# Designing a helical minibinder against MntR

How does a small protein cover an oily surface without burying the charges around it? This site on the bacterial transcriptional regulator MntR poses that problem: its helices display aromatic and aliphatic side chains alongside acidic and basic ones. All structures and binding outcomes described here are computed predictions, with no measurement behind them.

Target sequence: MPESESREMYLKSIYEIADGEEPVAVSLLAKRMGISPVSAAEMVKRLEAGKLIIHTPYKGVVLTDTGRHRALIVVRRQRLWERFLADSLDIPWSQVYDISCRLEHATDAAVTEALAVFLKNPTICPHGHPIPDANGNLEIPPAFPLNEISCEVEVEIIRIDQPELILCEYLEERGLLPGTRLKVVDEAPYNGPFSVEIAGKEITLGREISGRILVHPIK

Starting binder, 64 residues: QEAEDFSERLLAILEEILRDRRDSDRSREALRRFFSHPREGSDSAAVEEFWRLWEERYRRRRRR

Predicted complex (target, then binder):
Amino acid sequence: MPESESREMYLKSIYEIADGEEPVAVSLLAKRMGISPVSAAEMVKRLEAGKLIIHTPYKGVVLTDTGRHRALIVVRRQRLWERFLADSLDIPWSQVYDISCRLEHATDAAVTEALAVFLKNPTICPHGHPIPDANGNLEIPPAFPLNEISCEVEVEIIRIDQPELILCEYLEERGLLPGTRLKVVDEAPYNGPFSVEIAGKEITLGREISGRILVHPIK
Amino acid sequence: QEAEDFSERLLAILEEILRDRRDSDRSREALRRFFSHPREGSDSAAVEEFWRLWEERYRRRRRR
């Protein structure tokens, strides 16, 4: 695997895992990427030497401004490919994320910008995430986990967090896609499951799955 | 060579994606339109190289 491609994978993964400015644990990064802790630690040293991250032992890593910028360039490639795969090649919604992650490393700036022009400068990917602009700038619209929404509040699904294949197949089968309107109608005790209503039909969701569905109140 | 290698990796991934699709001719036509269209502000050398390789592979697969 080329060194630049490996670096891109790490920076994107750190960006995707990060929650605000909190450090990303190196063990979590290794687990998410399916690599050994030794390999992750070695790359973290190289990324820090390149001033792409700041590593605080026993806490984890934070992207520098330069590291974040480079991560967002990779994210732009990936999300434009998602749009192309879904819209132009009719690849199923549930599959485009995994495929686009392979394409992002085979794409340079020229192909990336040709995609953007061809697609008429899309701003949102199929899973509801904003597409960074050509300079790596990104504005994230507010959205909240469905499992934090009170009963009787009507919401719209904005985006799906970590839209891996298994999750997206489950959501697609139930019509739980970005743009869908629903209402929380019941919440079982002891962190039990949610019931939501979509077009008069009741669907029960677990708390982990409902936490990955990011929504906004309609009012 | 680096541009050529980049284009070949991209081609290989796209051909793998299309191998198992029922309507591969429609998908290939969409790709043909994308990679044959001139683009303002893009690096046309890389796009032209990808199209050249794609045309060669697509033409071979359509022959009897």
């Amino acid at each position: 695997m080329p060194e630049s491609e490996s670096r891109e994978m790490y920076l994107k993964s750190i960006y995707e895992i990060a929650d605000g400015e909190e450090p990303v644990a190196v063990s979590l990064l290794a687990k998410r990427m399916g690599i050994s802790p030794v390999s992750a630690a070695e790359m973290v040293k190289r990324l820090e030497a390149g001033k792409l991250i700041i590593h605080t032992p026993y806490k984890g890593v934070v992207l520098t401004d330069t590291g974040r910028h480079r991560a967002l360039i990779v994210v732009r490639r990936q999300r434009l490919w998602e749009r192309f795969l879904a819209d132009s090649l009719d690849i199923p919604w549930s599959q485009v994320y995994d495929i686009s992650c392979r394409l992002e490393h085979a794409t340079d700036a020229a192909v990336t910008e040709a995609l953007a022009v061809f697609l008429k400068n899309p701003t949102i990917c199929p899973h509801g995430h904003p597409i960074p602009d050509a300079n790596g700038n990104l504005e994230i619209p507010p959205a909240f986990p469905l499992n934090e929404i009170s009963c009787e509040v009507e919401v719209e699904i904005i985006r799906i967090d970590q839209p891996e294949l298994i999750l997206c197949e489950y959501l697609e089968e139930r019509g739980l896609l970005p743009g869908t309107r629903l209402k929380v109608v019941d919440e079982a005790p002891y962190n039990g499951p949610f019931s939501v209503e979509i077009a008069g039909k009741e669907i029960t969701l677990g708390r982990e799955i409902s936490g990955r569905i990011l929504v906004h109140p309609i009012k | 060579q680096e541009a050529e290698d980049f284009s070949e990796r991209l081609l290989a991934i796209l051909e793998e994606i299309l191998r198992d699709r029922r309507d591969s001719d429609r998908s290939r036509e969409a790709l043909r339109r994308f990679f044959s269209h001139p683009r303002e502000g893009s690096d046309s050398a890389a796009v032209e190289e990808f199209w050249r390789l794609w045309e060669e592979r697509y033409r071979r697969r359509r022959r009897r």

On binder helix 1, F6, L10, I13, L14 and I17 meet a surface that includes target W81, I99, L103 and A106, while R9 and E16 form salt bridges with target E5 and R102. Helix 2 sets L31 and F34 against target F84 and its neighbours. Each step mutates the reference, meaning the best design so far, and is judged against it.

## Step 1: S27Q+H37F

This pair is predicted to improve binding and becomes the reference. On helix 2, S27 only grazes target L89, whereas the longer Q27 rests against it and hydrogen-bonds to its backbone, a bond that binder R21 gives up. H37 has no lasting partner, but F37 lies against target V117 and F118. Either mutation could supply the gain.

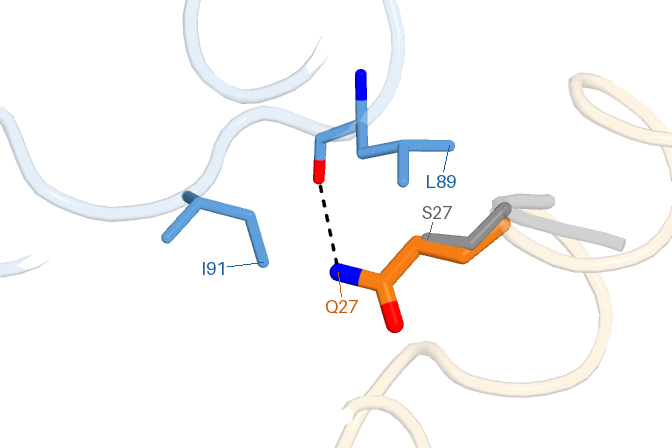
S27Q beside target L89 and I91, with the old side chain gray, the new one orange and target residues blue. Only one of the repeated predictions is pictured each time, with dashes for its possible hydrogen bonds; the text follows the consensus of the predictions, so the two can differ.

## Step 2: I17V+A30S+F34M

The variant is expected to be a weaker binder. The shorter V17 keeps target I99 but loses L103, and position 30 remains marginal. M34 meets the same target residues as F34 (F84, A114, L115 and F118), although a flexible chain may fill that space less well than a ring.

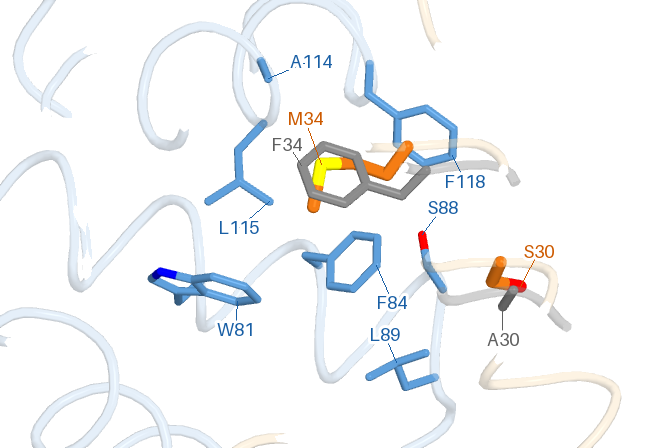
F34M and A30S with target F84, S88, A114, L115 and F118.

## Step 3: R21F+Q27I

These mutations are predicted to destabilize the complex. Loop residue 21 still touches target I91 but loses its hydrogen bond to Q95. Likewise, I27 touches target L89 without bonding to its backbone. Nonpolar contact alone apparently does not replace these polar links.

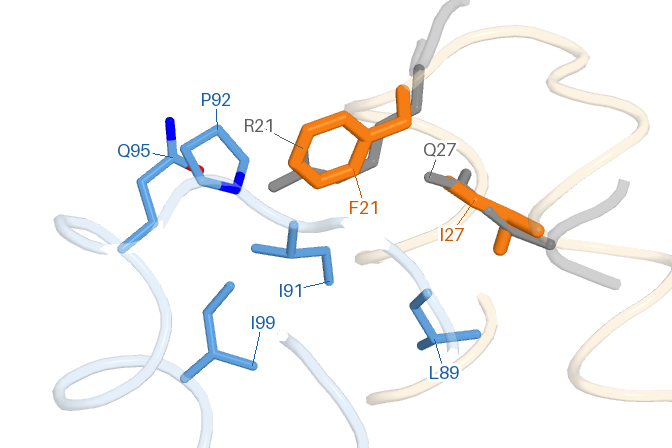
R21F and Q27I near target L89, I91 and Q95.

## Step 4: R9E+I17K+Q27L

This combination is predicted to impair binding severely. No reliable bound arrangement emerges, so we reason from the old contacts. E9 would face the like charge of target E5, K17 would bring a charge against target I99 and L103, and L27 cannot make glutamine's hydrogen bond.

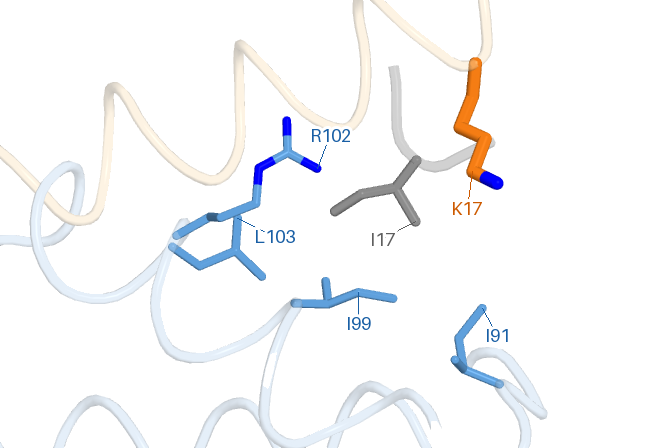
I17K laid onto the reference pose, near target I99, R102 and L103.

## Step 5: A30K+A46H

A weaker binder is expected here. Unlike the small A30, K30 reaches the backbone of target S88 and forms a salt bridge with target D90. On helix 3, H46 skims target D108, as alanine does, and also A110. The contacts do not explain the loss: added polar bonds need not pay off.

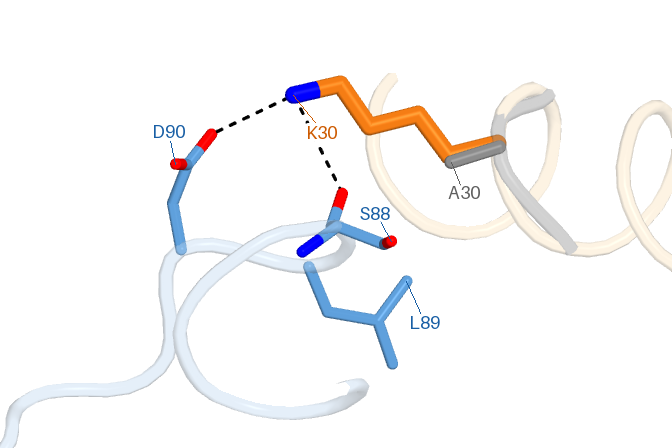
A30K with target S88, L89 and D90.

## Step 6: L10K+E16R

Together these are predicted to destabilize the complex greatly, leaving the binder's placement uncertain. L10 normally sits against target W81 and A106, where a charge is probably costly to bury. R16 would turn the attraction to target R102 into repulsion.

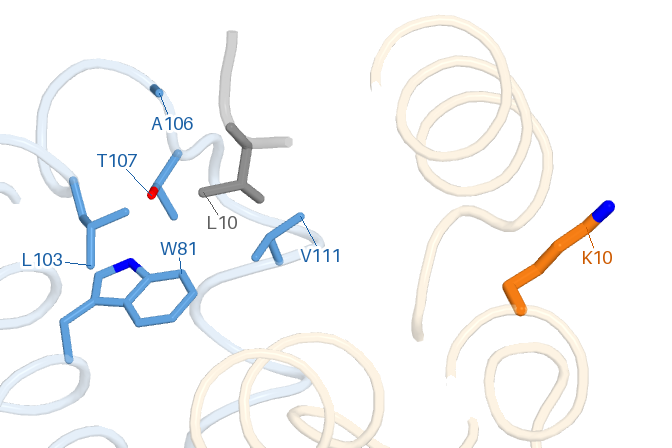
L10K superimposed on the reference pose, among target W81, A106 and V111.

## Step 7: L14I+R21W+R33F

The result is expected to be a far weaker binder, with no dependable docked structure. I14 changes the branching next to target L103, W21 removes the arginine that bonds to target Q95, and F33 replaces a residue that only brushes target F118. Their effects cannot be separated.

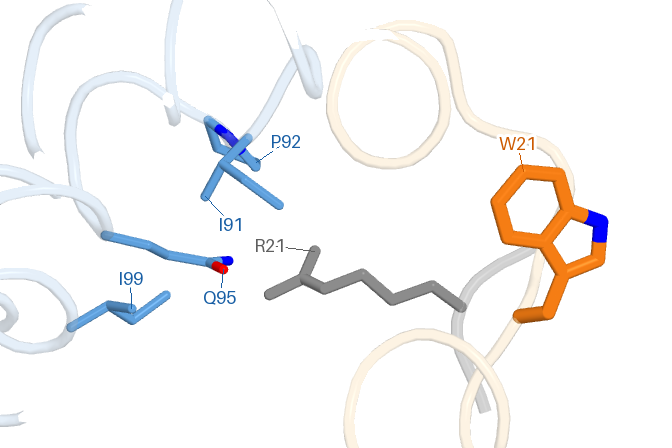
R21W laid onto the reference pose, beside target I91, P92 and Q95.

## Step 8: L14F+I17V+F50A

This set is predicted to stabilize the complex greatly, and all of it enters the reference. Where L14 contacts target L103, F14 also reaches W81, F84 and L89, plausibly filling a hydrophobic hollow. Binder F34 gains target W81 too. V17 loses target L103, and position 50 has no stable contact before or after. The new ring is an appealing explanation, but it is not tested alone.

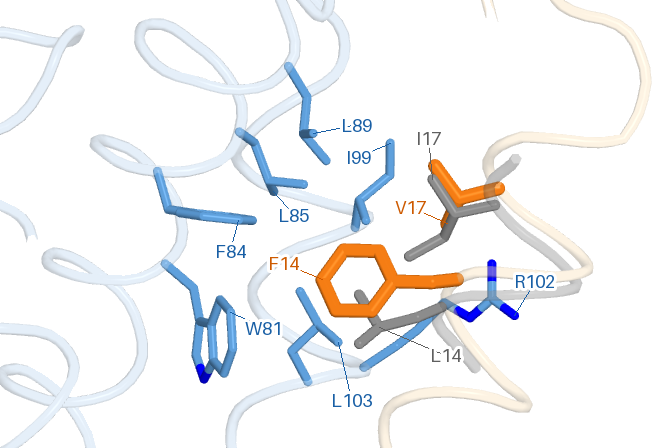
L14F and I17V with target W81, F84, L89, I99 and L103.

## Step 9: E2T+F6Q+F14L

Binding is predicted to be impaired. F6 lies along target A106, T107 and D108, whereas polar Q6 hardly engages that stretch. L14 retains target W81 and L103 but loses F84 and L89. Position 2 stays out of contact, so reduced packing at 6, 14 or both is the likely cause.

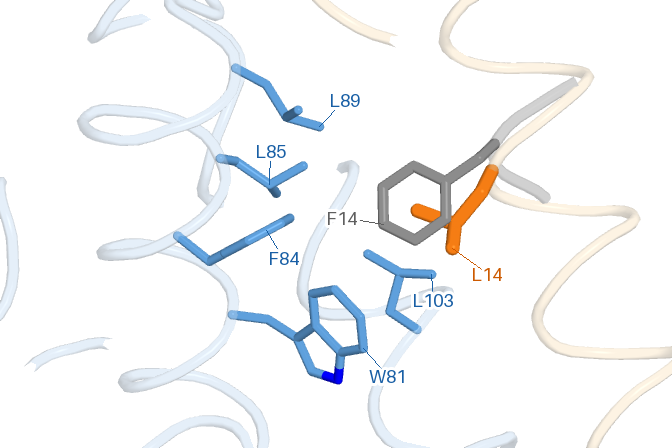
F14L among target W81, F84, L89 and L103.

## Step 10: F6K+R9F+L10D

These helix 1 mutations are predicted to destabilize the complex sharply, and no trustworthy pose results. K6 and D10 put charges where nonpolar side chains cover target A106 and its surroundings. F9 can reproduce neither arginine's salt bridge to target E5 nor its hydrogen bond to the backbone of target H105.

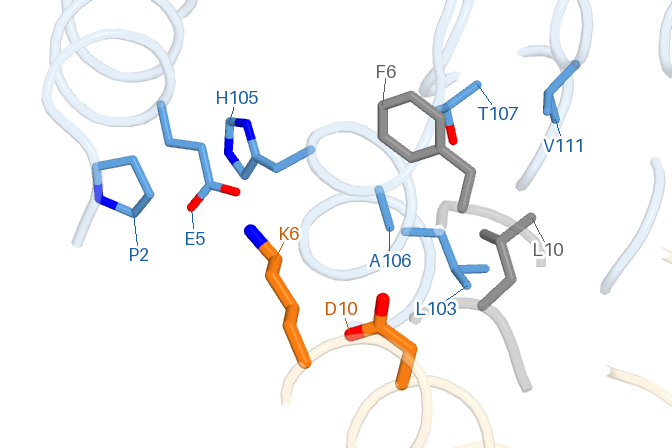
F6K and L10D overlaid on the reference pose, near target H105, A106, T107 and V111.

## Step 11: R21E+F34M

We expect a much weaker binder, and its position on the target is unresolved. E21 reverses the charge beside target I91 and Q95, close to acidic D90. M34 removes a ring from among target W81, F84 and F118. F34M again accompanies a loss, though never by itself.

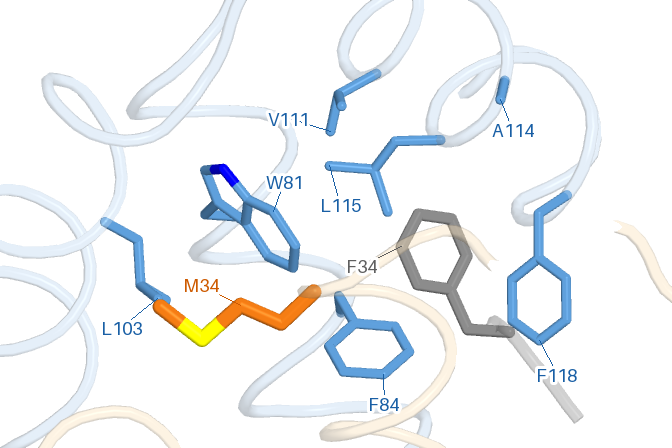
F34M laid onto the reference pose, with target W81, F84, L115 and F118.

## Step 12: E16D+G41T

The pair is predicted to impair binding. D16 preserves the salt bridge to target R102, T41 adds a glancing touch on target A110, and binder F6 loses target T107. These small shifts explain little, although replacing glycine may strain the backbone of helix 2.

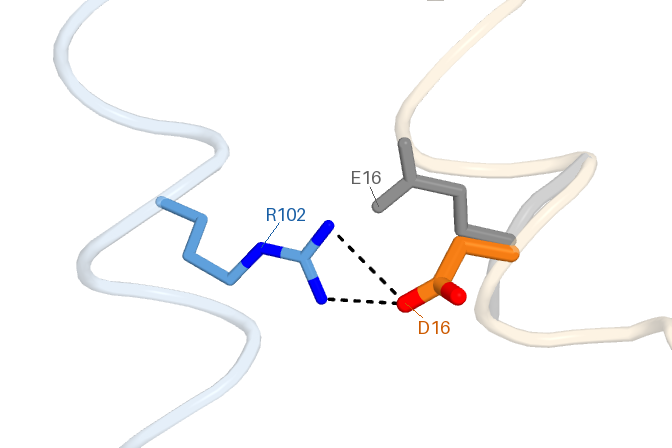
E16D opposite target R102.

## Step 13: R9E+F14L+F37H

A large destabilization of the complex is predicted. E9 still touches target A106 but loses the bonds to target E5 and H105. L14 keeps only target L103, and H37 lets go of target A114, V117 and F118. Losses on both helices probably add up.

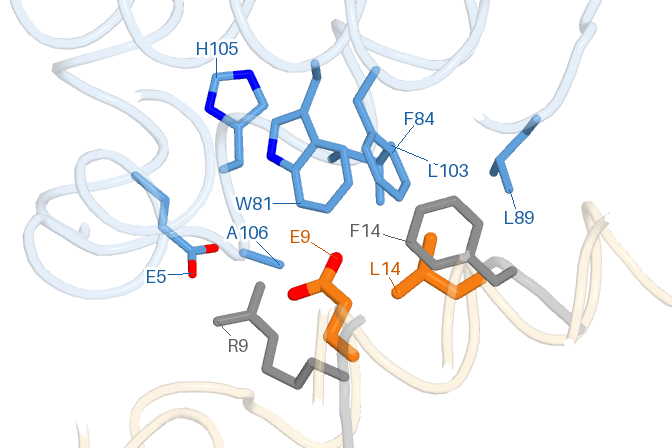
F14L and R9E with target E5, W81, F84, L103 and H105.

## Step 14: E16D+P38A

The pair is predicted to improve binding greatly and is carried forward. D16 still pairs with target R102, and position 38 still just brushes target A114. Elsewhere, binder V47 settles against target A110 and V111, while some helix 1 contacts lapse, including F14 with target F84.

Because E16D also appears in the loss at step 12, P38A is the likelier contributor, though neither is isolated. Proline lacks the backbone NH that a helix uses for hydrogen bonding, so alanine may regularize helix 2.

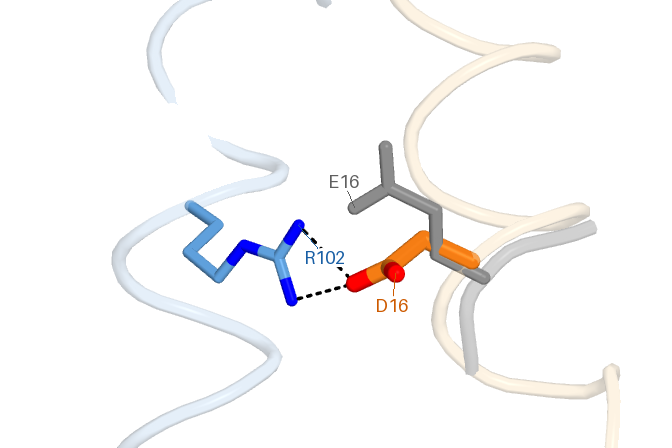
E16D and target R102.

## Step 15: R19P+Y58A

This variant is expected to be a far weaker binder. Neither position contacts the target steadily, before or after, yet binder R21 loses target I91 and Q95. Proline may distort helix 1 ahead of that loop, and removing tyrosine from helix 3 may loosen the fold.

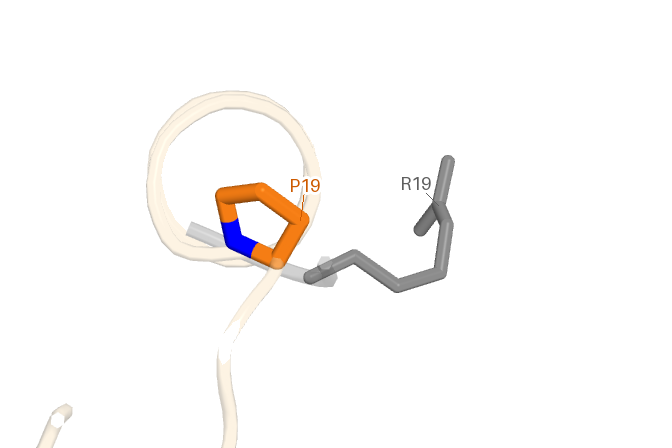
R19P, with no target residue close enough to draw.

## Step 16: Q1M+F14L

Predicted binding is essentially unchanged, and the reference stays. Position 1 remains unengaged. L14 keeps target L103 and loses W81, while binder L31 gains target L89. This qualifies step 8: any advantage of F14 seems to depend on context, and in this reference its ring already reaches less of the target.

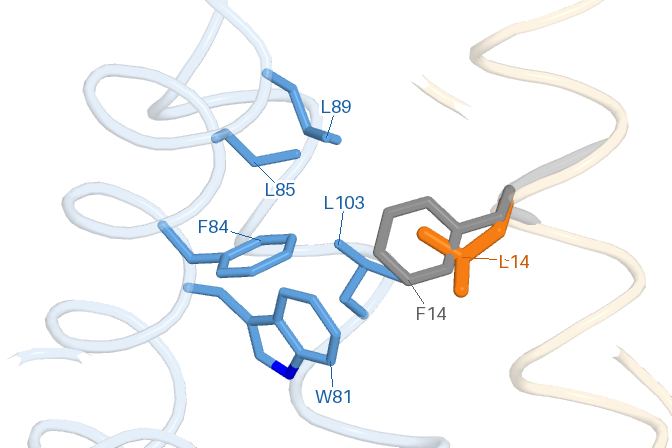
F14L near target W81, F84, L89 and L103.

## Step 17: E15F+Y58A

These mutations are predicted to impair binding heavily. Neither site engages the target in either form, but binder V47 loses target A110 and V111. Y58A is shared with step 15, suggesting that tyrosine helps position helix 3, although its partner mutations may also do harm.

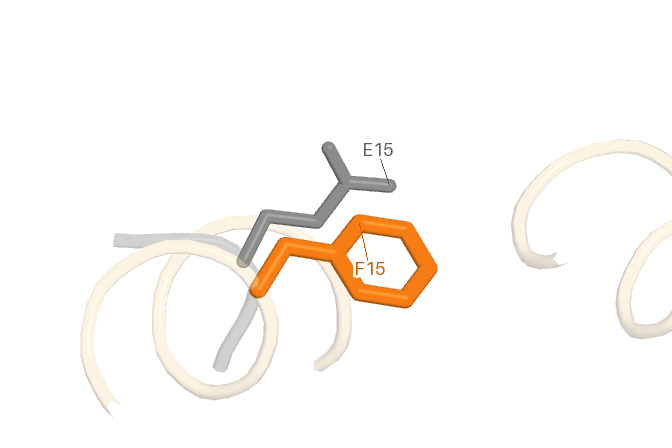
E15F, with no target residue within drawing range.

## What this target wants from a binder

The best design comes from step 14. It carries L14F+E16D+I17V+S27Q+H37F+P38A+F50A and is expected to be a much stronger binder than the start.

Final sequence: QEAEDFSERLLAIFEDVLRDRRDSDRQREALRRFFSFAREGSDSAAVEEAWRLWEERYRRRRRR

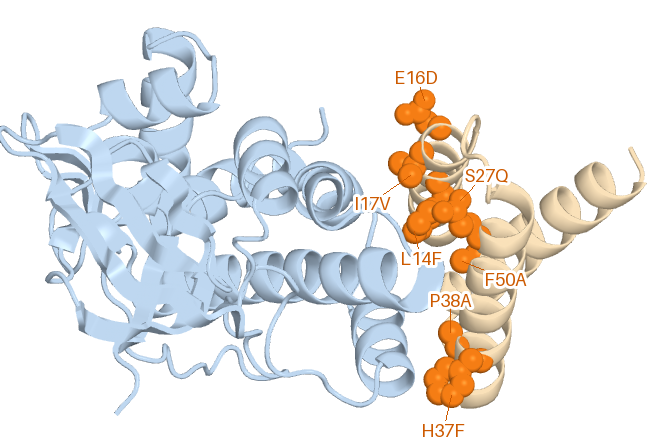
The final complex, with the target pale blue, the binder pale orange and side chains that differ from the start as orange spheres.

The predictions favor a nonpolar face spanning binder helices 1 and 2. F6, L10, I13, F14 and V17 cover target W81, I99, L103 and A106, with leucine apparently tolerated at 14 in the final setting. L31 and the aromatic F34 and F37 cover target F84 and the surface around F118, supported by binder V47.

Around this face, they favor matched polar groups: R9 for target E5, an acid at 16 for target R102, R21 for target Q95, R26 for target D90, and Q27 for the backbone of target L89. Within the binder's fold, they lean toward alanine over proline at 38 and toward keeping G41 and Y58.

They disfavor charges at binder positions 6, 10 and 17, charge reversals at 9, 16 and 21, nonpolar replacements at 21 and 27, and methionine at 34. Since every step combines mutations, each single-position preference remains an inference.